# Fitting a nanobody to an acidic face of threonine dehydratase

This site on a Bacillales threonine dehydratase posed a mixed chemical problem: exposed strand backbone and a hydrophobic loop lay among many carboxylates. A binder had to cover the nonpolar surface while accommodating the charges around it.

Target sequence, possibly a single domain: MEFSLCSFDGALPVEVTIDEDNGRYMIRKSDTSGEFFNSPFELIAWVKAHFQEDDFCDPQEFKAMISQLSEYENAS

Starting nanobody: QVQLQESGGGSVQPGGSLTLSCAASGYTSDNTRYGWFRQAPGKENEGVAAIVVSTGTTTYADSVKGRFTISRDNAKDTVYLRMNSLKPEDTAIYYCASWESTIFRLGLIFYWGQGTQVTVSS

Predicted complex (target, then binder):
């Protein structure tokens, strides 16, 4: 599960990866710095705590990502 | 491909106003977004405002809310940034950008204009 979103924090997209097959849970921020997590739940908690829809160029795309992450969390 | 050309930059005193224009040529679709980004001397690039073509929805960075307005003229394929109450902190090269929505995959691609200088100084 992967997302690439336009953010006001920089010229490069924010990218979110949940790769269960390789155990990779990461966020690449618009300054190219990364956050790495040991589980998808830690990644999802981080997103909800640190990102707001007004940080993103299209708030509806942000809401869609949150909806998908929440569905993933509930199904696990 | 999309080509973008900015215009309308210049020098203005604090409290002044400017309107930037971005002429877009090439394909525009319901998935297209336009935005304005800026880079001040010695600082990282930051987003300023964005507009969704299909809905007309606008979004603004906190630093410019209430002062800047993004708009688009569908008939002319032109995106505008009306800047009011300008501050020295708004001094930057302003870039028009466009991209297509790709929220379910990596690798969002931006198309950029060449930039237009805005200088706010007394």
């Amino acid at each position: 599960m992967e997302f690439s979103l336009c953010s006001f924090d920089g010229a490069l997209p924010v990218e979110v990866t949940i790769d269960e097959d390789n155990g990779r849970y990461m966020i690449r921020k618009s300054d190219t710095s990364g956050e790495f997590f040991n589980s998808p739940f830690e990644l999802i908690a981080w997103v909800k705590a640190h990102f707001q829809e007004d940080d993103f160029c299209d708030p509806q795309e942000f809401k869609a990502m949150i909806s998908q992450l929440s569905e993933y969390e509930n199904a696990s | 491909q999309v080509q973008l050309q900015e215009s309308g930059g210049g020098s203005v005193q604090p409290g002044g106003s400017l309107t930037l224009s971005c002429a877009a040529s090439g394909y525009t679709s319901d998935n297209t977004r336009y935005g304005w980004f800026r880079q001040a001397p010695g600082k990282e690039n930051e987003g300023v405002a964005a507009i969704v073509v299909s809905t007309g929805t606008t979004t603004y960075a906190d630093s410019v809310k209430g002062r800047f307005t993004i708009s688009r003229d569908n008939a002319k394929d032109t995106v505008y940034l009306r800047m009011n109450s300008l501050k020295p902190e708004d001094t930057a090269i302003y870039y028009c950008a466009s991209w297509e929505s790709t929220i379910f995959r990596l690798g969002l691609i931006f198309y950029w204009g060449q930039g237009t200088q805005v200088t706010v100084s007394s």

Numbering runs sequentially along each chain, without an antibody scheme. All structures and outcomes came from computational prediction, and none was confirmed by experiment.

Initially, the nanobody's CDR3 lay along the target strand around Ser4, its CDR2 and framework surrounded target Phe8, and its CDR1 faced target Asp58 and Glu61. Each variant was built on and compared with the parent, the best design at that point. All mutations were in the nanobody.

## 1. Positions 59, 107 and 108

The variant p.Thr59Gln/p.Gly107Leu/p.Leu108Arg ranked far lower than the parent. No reliable pose emerged. In CDR2, Thr59 had rested on target Phe8 and Pro59, while in CDR3, Gly107 had hydrogen-bonded to target Glu15 and Leu108 had covered target Leu5, Cys6 and Pro13. Arginine plausibly suited that nonpolar patch poorly, but no mutation was isolated.

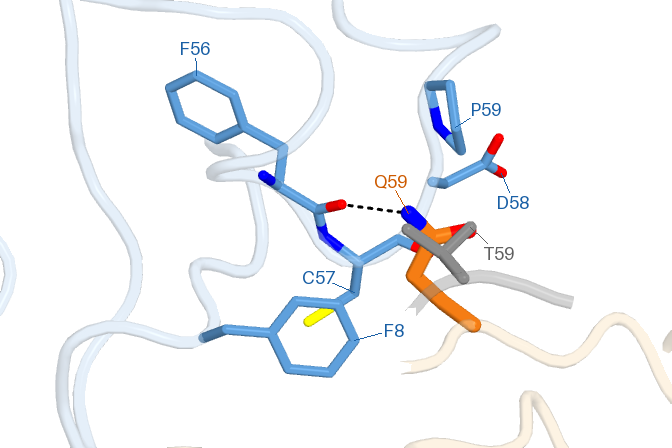
The p.Thr59Gln mutation near target Phe8, Cys57 and Pro59, with the old side chain gray, the new one orange and target residues blue. Throughout, dashed lines are the polar contacts of just the one model drawn; the text counts only contacts that most of the models share.

## 2. Position 107

Alone, p.Gly107Tyr was predicted to impair binding. Glycine's backbone hydrogen bond to target Glu15 disappeared, and tyrosine only grazed target Ser4 and Glu15. Neighbouring binder Leu106 also left Glu15, suggesting that the ring disturbed the loop's fit.

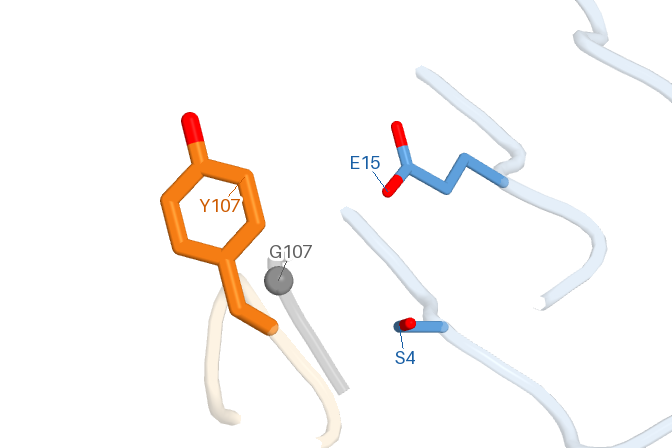
The p.Gly107Tyr mutation beside target Ser4 and Glu15.

## 3. Positions 108 and 110

With p.Leu108Val/p.Phe110Leu, the design ranked much lower. Both original CDR3 side chains had covered target Cys6 and Pro13. Their smaller replacements may have underfilled this patch, although the pose was too uncertain to tell.

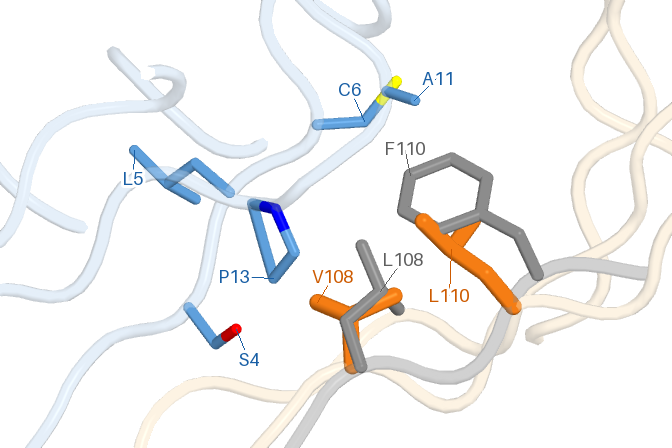
The p.Leu108Val/p.Phe110Leu mutations near target Leu5, Cys6 and Pro13.

## 4. Positions 52, 102 and 103

Next, p.Val52Thr/p.Thr102Gly/p.Ile103Val ranked lower. In CDR2, threonine barely reached target Asp58, against which valine had packed. In CDR3, the shorter Val103 lost isoleucine's contacts with target Leu5 and Glu61, while position 102 remained marginal. Reduced packing was a likely cost.

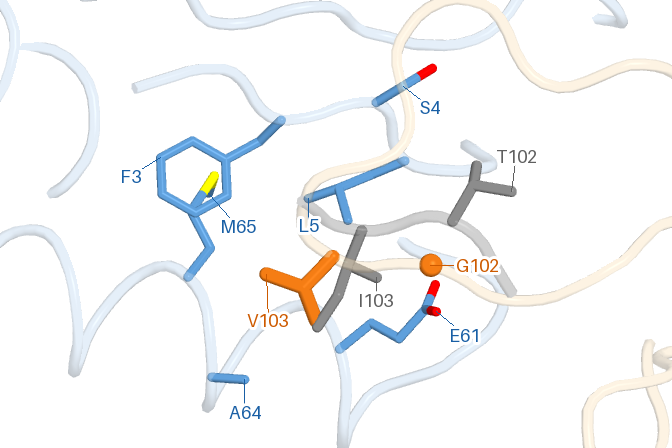
The p.Thr102Gly/p.Ile103Val mutations near target Ser4, Leu5 and Glu61.

## 5. Position 33

The CDR1 mutation p.Arg33Gly was predicted to impair binding severely. Arginine had formed salt bridges with target Asp58 and Glu61, whereas glycine made no lasting contact. Binder Leu106 and Gly107 also released target Glu15, so the charge pairing appeared to steady the wider interface.

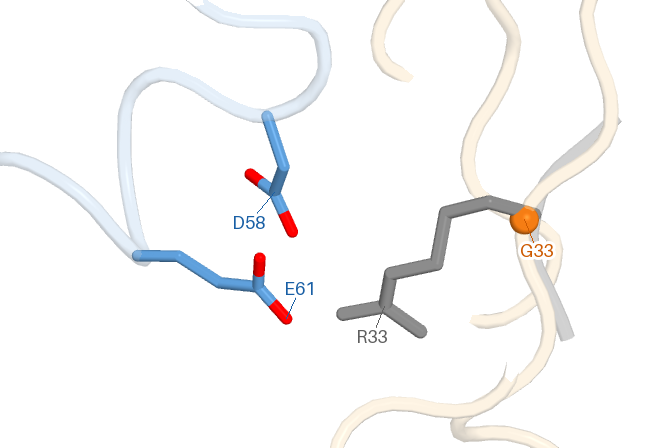
The p.Arg33Gly mutation opposite target Asp58 and Glu61.

## 6. Positions 59, 101 and 106

The combination p.Thr59Ser/p.Ser101Lys/p.Leu106Phe left the ranking essentially unchanged. Ser59 preserved threonine's packing and its hydrogen bond to the target Cys57 backbone. In CDR3, Lys101 lay against target Glu61 instead of hydrogen-bonding to it, and Phe106 lost leucine's contacts with target Glu2 and Glu15. Added positive charge may have offset these losses; the parent was retained.

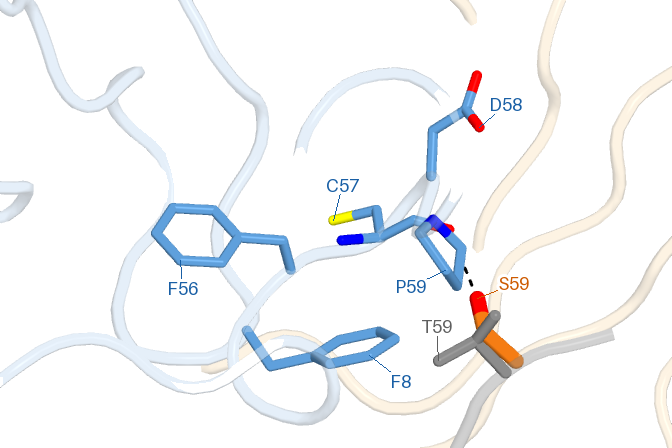
The p.Thr59Ser mutation near target Phe8, Cys57 and Pro59.

## 7. Positions 50 and 103

The pair p.Ala50Lys/p.Ile103Leu ranked far below the parent. The complex could not be placed confidently. Ala50 in CDR2 had sat against target Phe8 and Cys57, where a long, charged lysine probably fitted badly, though the accompanying leucine could also have contributed.

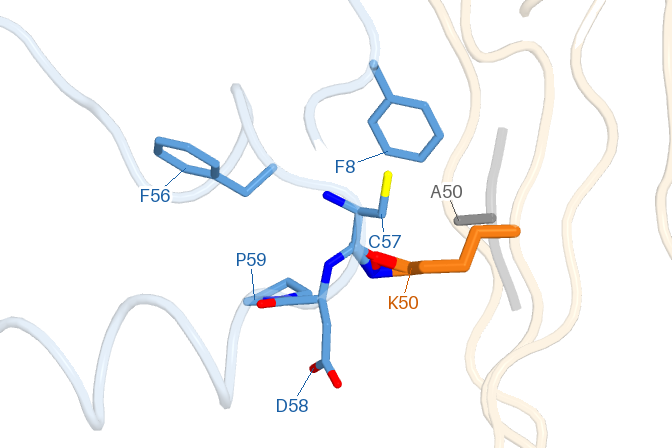
The p.Ala50Lys mutation near target Phe8 and Cys57.

## 8. Position 110

By itself, p.Phe110Tyr was predicted to improve binding. Tyrosine kept the ring's contacts with target Cys6 and Pro13 and additionally reached Leu12, although binder Phe37 lost contact with Cys6. Broader coverage of the hydrophobic loop was the likely benefit. This variant became the parent.

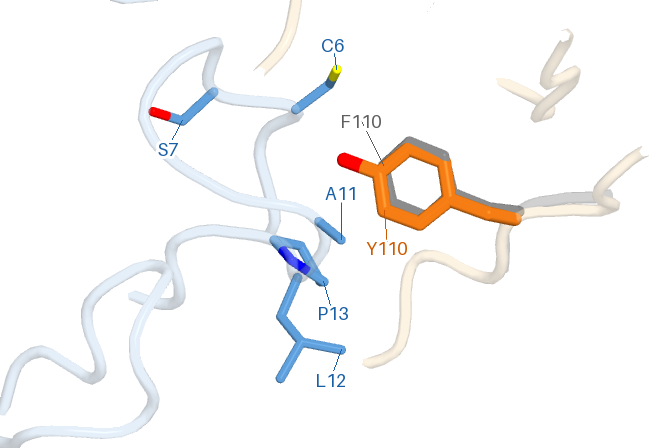
The p.Phe110Tyr mutation beside target Cys6, Leu12 and Pro13.

## 9. Positions 33, 59 and 104

For p.Arg33Val/p.Thr59Met/p.Phe104His, the ranking fell sharply. No trustworthy pose was found. Valine could not reproduce arginine's salt bridges, methionine lacked threonine's hydroxyl, and histidine was more polar than the CDR3 ring that had touched target Phe3 and Gln68. Any of these could have mattered.

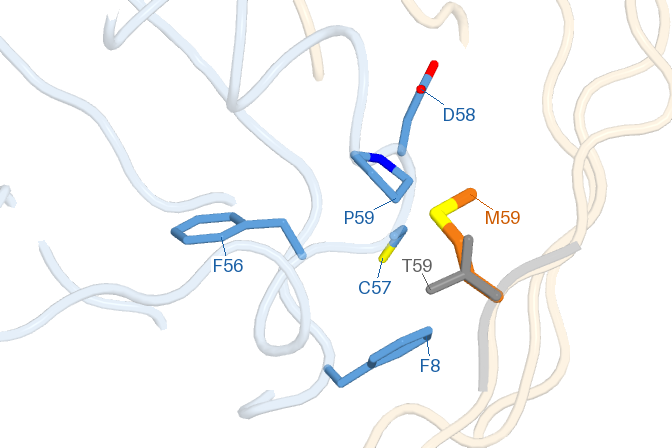
The p.Thr59Met mutation, overlaid on the parent's pose, near target Phe8, Cys57 and Pro59.

## 10. Positions 33, 104 and 107

The variant p.Arg33His/p.Phe104Pro/p.Gly107Tyr ranked lower. His33 hydrogen-bonded to target Asp58 but formed no salt bridge, and Pro104 kept target Phe3 while losing Gln68. Tyr107 again lacked the bond to target Glu15, so its earlier penalty may have recurred.

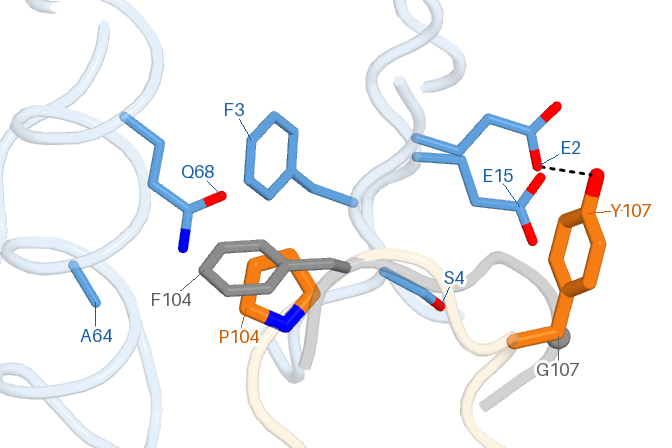
The p.Phe104Pro/p.Gly107Tyr mutations near target Phe3, Glu15 and Gln68.

## 11. Positions 102, 109 and 110

Together, p.Thr102Gly/p.Ile109Glu/p.Tyr110Phe were predicted to impair binding greatly. Gly102 gained a backbone hydrogen bond to target Glu61, but the restored Phe110 held only target Cys6, losing Leu12 and Pro13. Neither residue at CDR3 position 109 made steady target contact. Poorer loop coverage offered only a partial explanation.

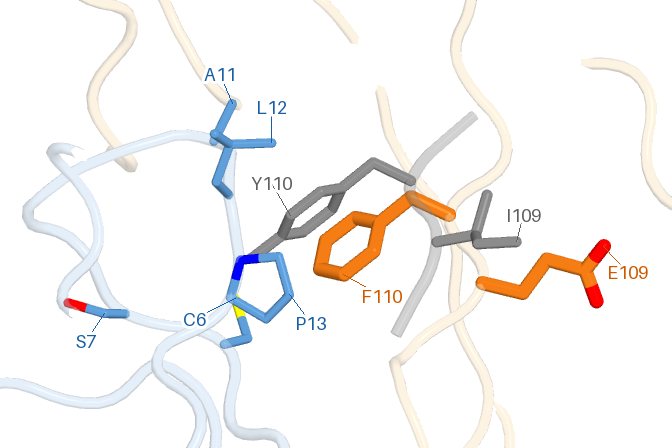
The p.Ile109Glu/p.Tyr110Phe mutations, with target Cys6, Leu12 and Pro13.

## 12. Positions 52 and 103

With p.Val52Ile/p.Ile103Pro, the design ranked higher. Ile52 maintained the packing on target Asp58. Whereas Ile103 had only brushed target Glu61 in this parent, proline packed against it and formed a backbone hydrogen bond with target Ser4, necessarily through its carbonyl.

Binder Phe104 gained target Ala64, while Arg33 lost its bridge to target Glu61 and Arg105 its backbone bond to target Glu2. Proline may have stiffened CDR3 in a useful shape, but the mutations were not separated. Both were carried forward.

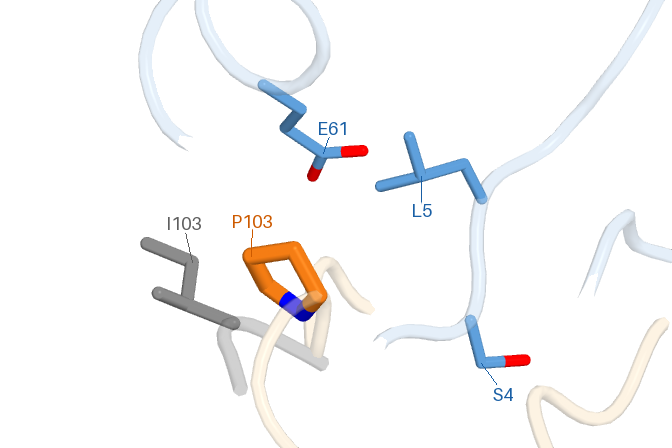
The p.Ile103Pro mutation near target Ser4, Leu5 and Glu61.

## 13. Position 101

The single mutation p.Ser101Met was predicted to impair binding. Methionine traded serine's hydrogen bond to target Glu61 for packing on Gln60 and Glu61, and binder Pro103 lost its contacts with target Ser4 and Glu61. New contacts elsewhere apparently did not compensate for placing a nonpolar group beside the carboxylate.

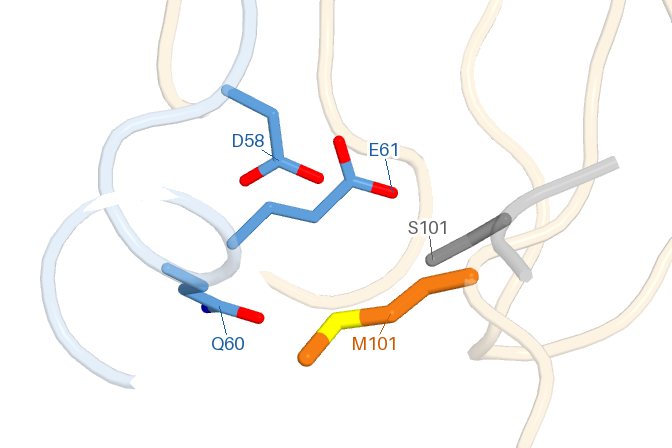
The p.Ser101Met mutation beside target Asp58, Gln60 and Glu61.

## 14. Positions 50, 105 and 107

The combination p.Ala50Gly/p.Arg105Lys/p.Gly107Asn ranked far lower. Without alanine's methyl group, position 50 scarcely touched target Phe8 and Cys57. In CDR3, Lys105 was as peripheral as arginine had been, and Asn107 retained the backbone bond to target Glu15. A gap beside Phe8 was plausible, but the contacts hardly explained so large a drop.

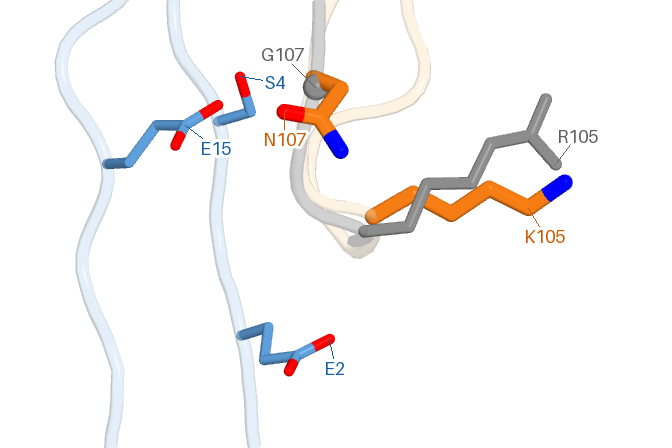
The p.Arg105Lys/p.Gly107Asn mutations near target Glu2, Ser4 and Glu15.

## 15. Position 59

On its own, p.Thr59Asp was predicted to impair binding drastically. No dependable pose remained. Threonine had packed on target Phe8, Cys57 and Pro59 and hydrogen-bonded to the Cys57 backbone. Aspartate normally cannot donate such a bond, and its charge was probably unwelcome near target Asp54 and Asp58.

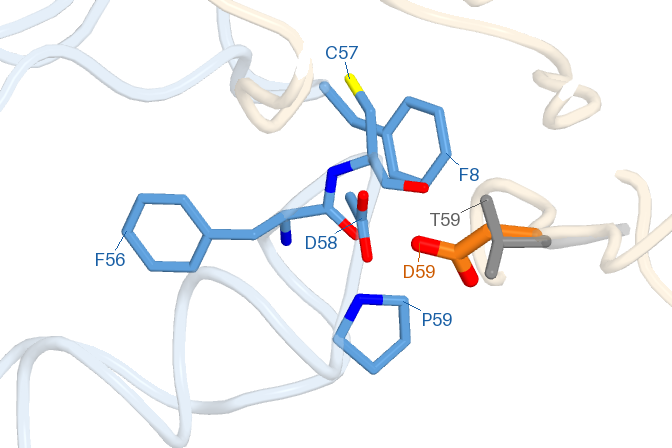
The p.Thr59Asp mutation, overlaid on the parent's pose, near target Phe8, Cys57 and Asp58.

## 16. Positions 59, 102 and 109

The variant p.Thr59Asn/p.Thr102Gln/p.Ile109Glu ranked higher. Asn59 still packed on target Phe8 and Pro59, but its hydrogen bond went to the backbone of target Phe56 instead of Cys57. Gln102 barely touched the target, and Glu109 had no steady contact. Asparagine, similar in size to aspartate but a neutral donor, offered a plausible explanation, though credit could not be assigned individually. All three mutations were kept.

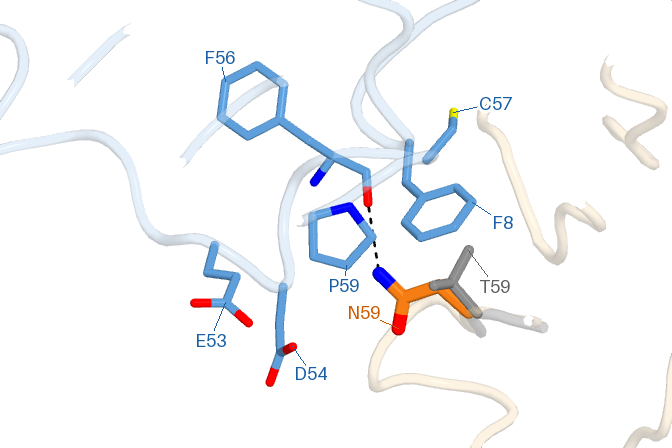
The p.Thr59Asn mutation near target Phe8, Phe56, Cys57 and Pro59.

## What the predictions favored

The best design carried p.Val52Ile/p.Thr59Asn/p.Thr102Gln/p.Ile103Pro/p.Ile109Glu/p.Phe110Tyr. It ranked far above the starting nanobody and had a confidently modelled interface.

Final nanobody: QVQLQESGGGSVQPGGSLTLSCAASGYTSDNTRYGWFRQAPGKENEGVAAIIVSTGTTNYADSVKGRFTISRDNAKDTVYLRMNSLKPEDTAIYYCASWESQPFRLGLEYYWGQGTQVTVSS

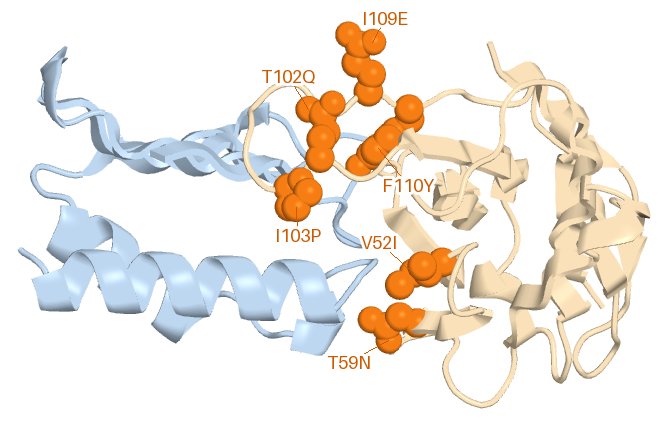
The whole final complex, with the target pale blue, the binder pale orange and side chains differing from the start as orange spheres.

Along the target's strands and hydrophobic loop, the predictions favored a close-fitting CDR3. Binder Pro103 and Leu108 made backbone bonds to target Ser4, and Gly107 to target Glu15. Leu108 and aromatic Tyr110 covered target Cys6 and Pro13, while Phe104 lay against target Phe3, Ala64 and Gln68.

Around target Phe8, they favored a small nonpolar residue at binder position 50 and a compact, neutral hydrogen-bond donor at 59. Facing the acids, they favored binder Arg33 paired with target Asp58, aliphatic packing from position 52, and polar Ser101 beside target Glu61. Framework Gly47 and Lys65 bonded to target Phe8 and Asp54, respectively, but were never varied.

The clearest changes to avoid were stripping away the Arg33 side chain, or placing aspartate at 59, tyrosine at 107 or methionine at 101. Shrinking 108 and 110 or replacing Ala50 also looked unfavorable, although that evidence came only from combined mutations.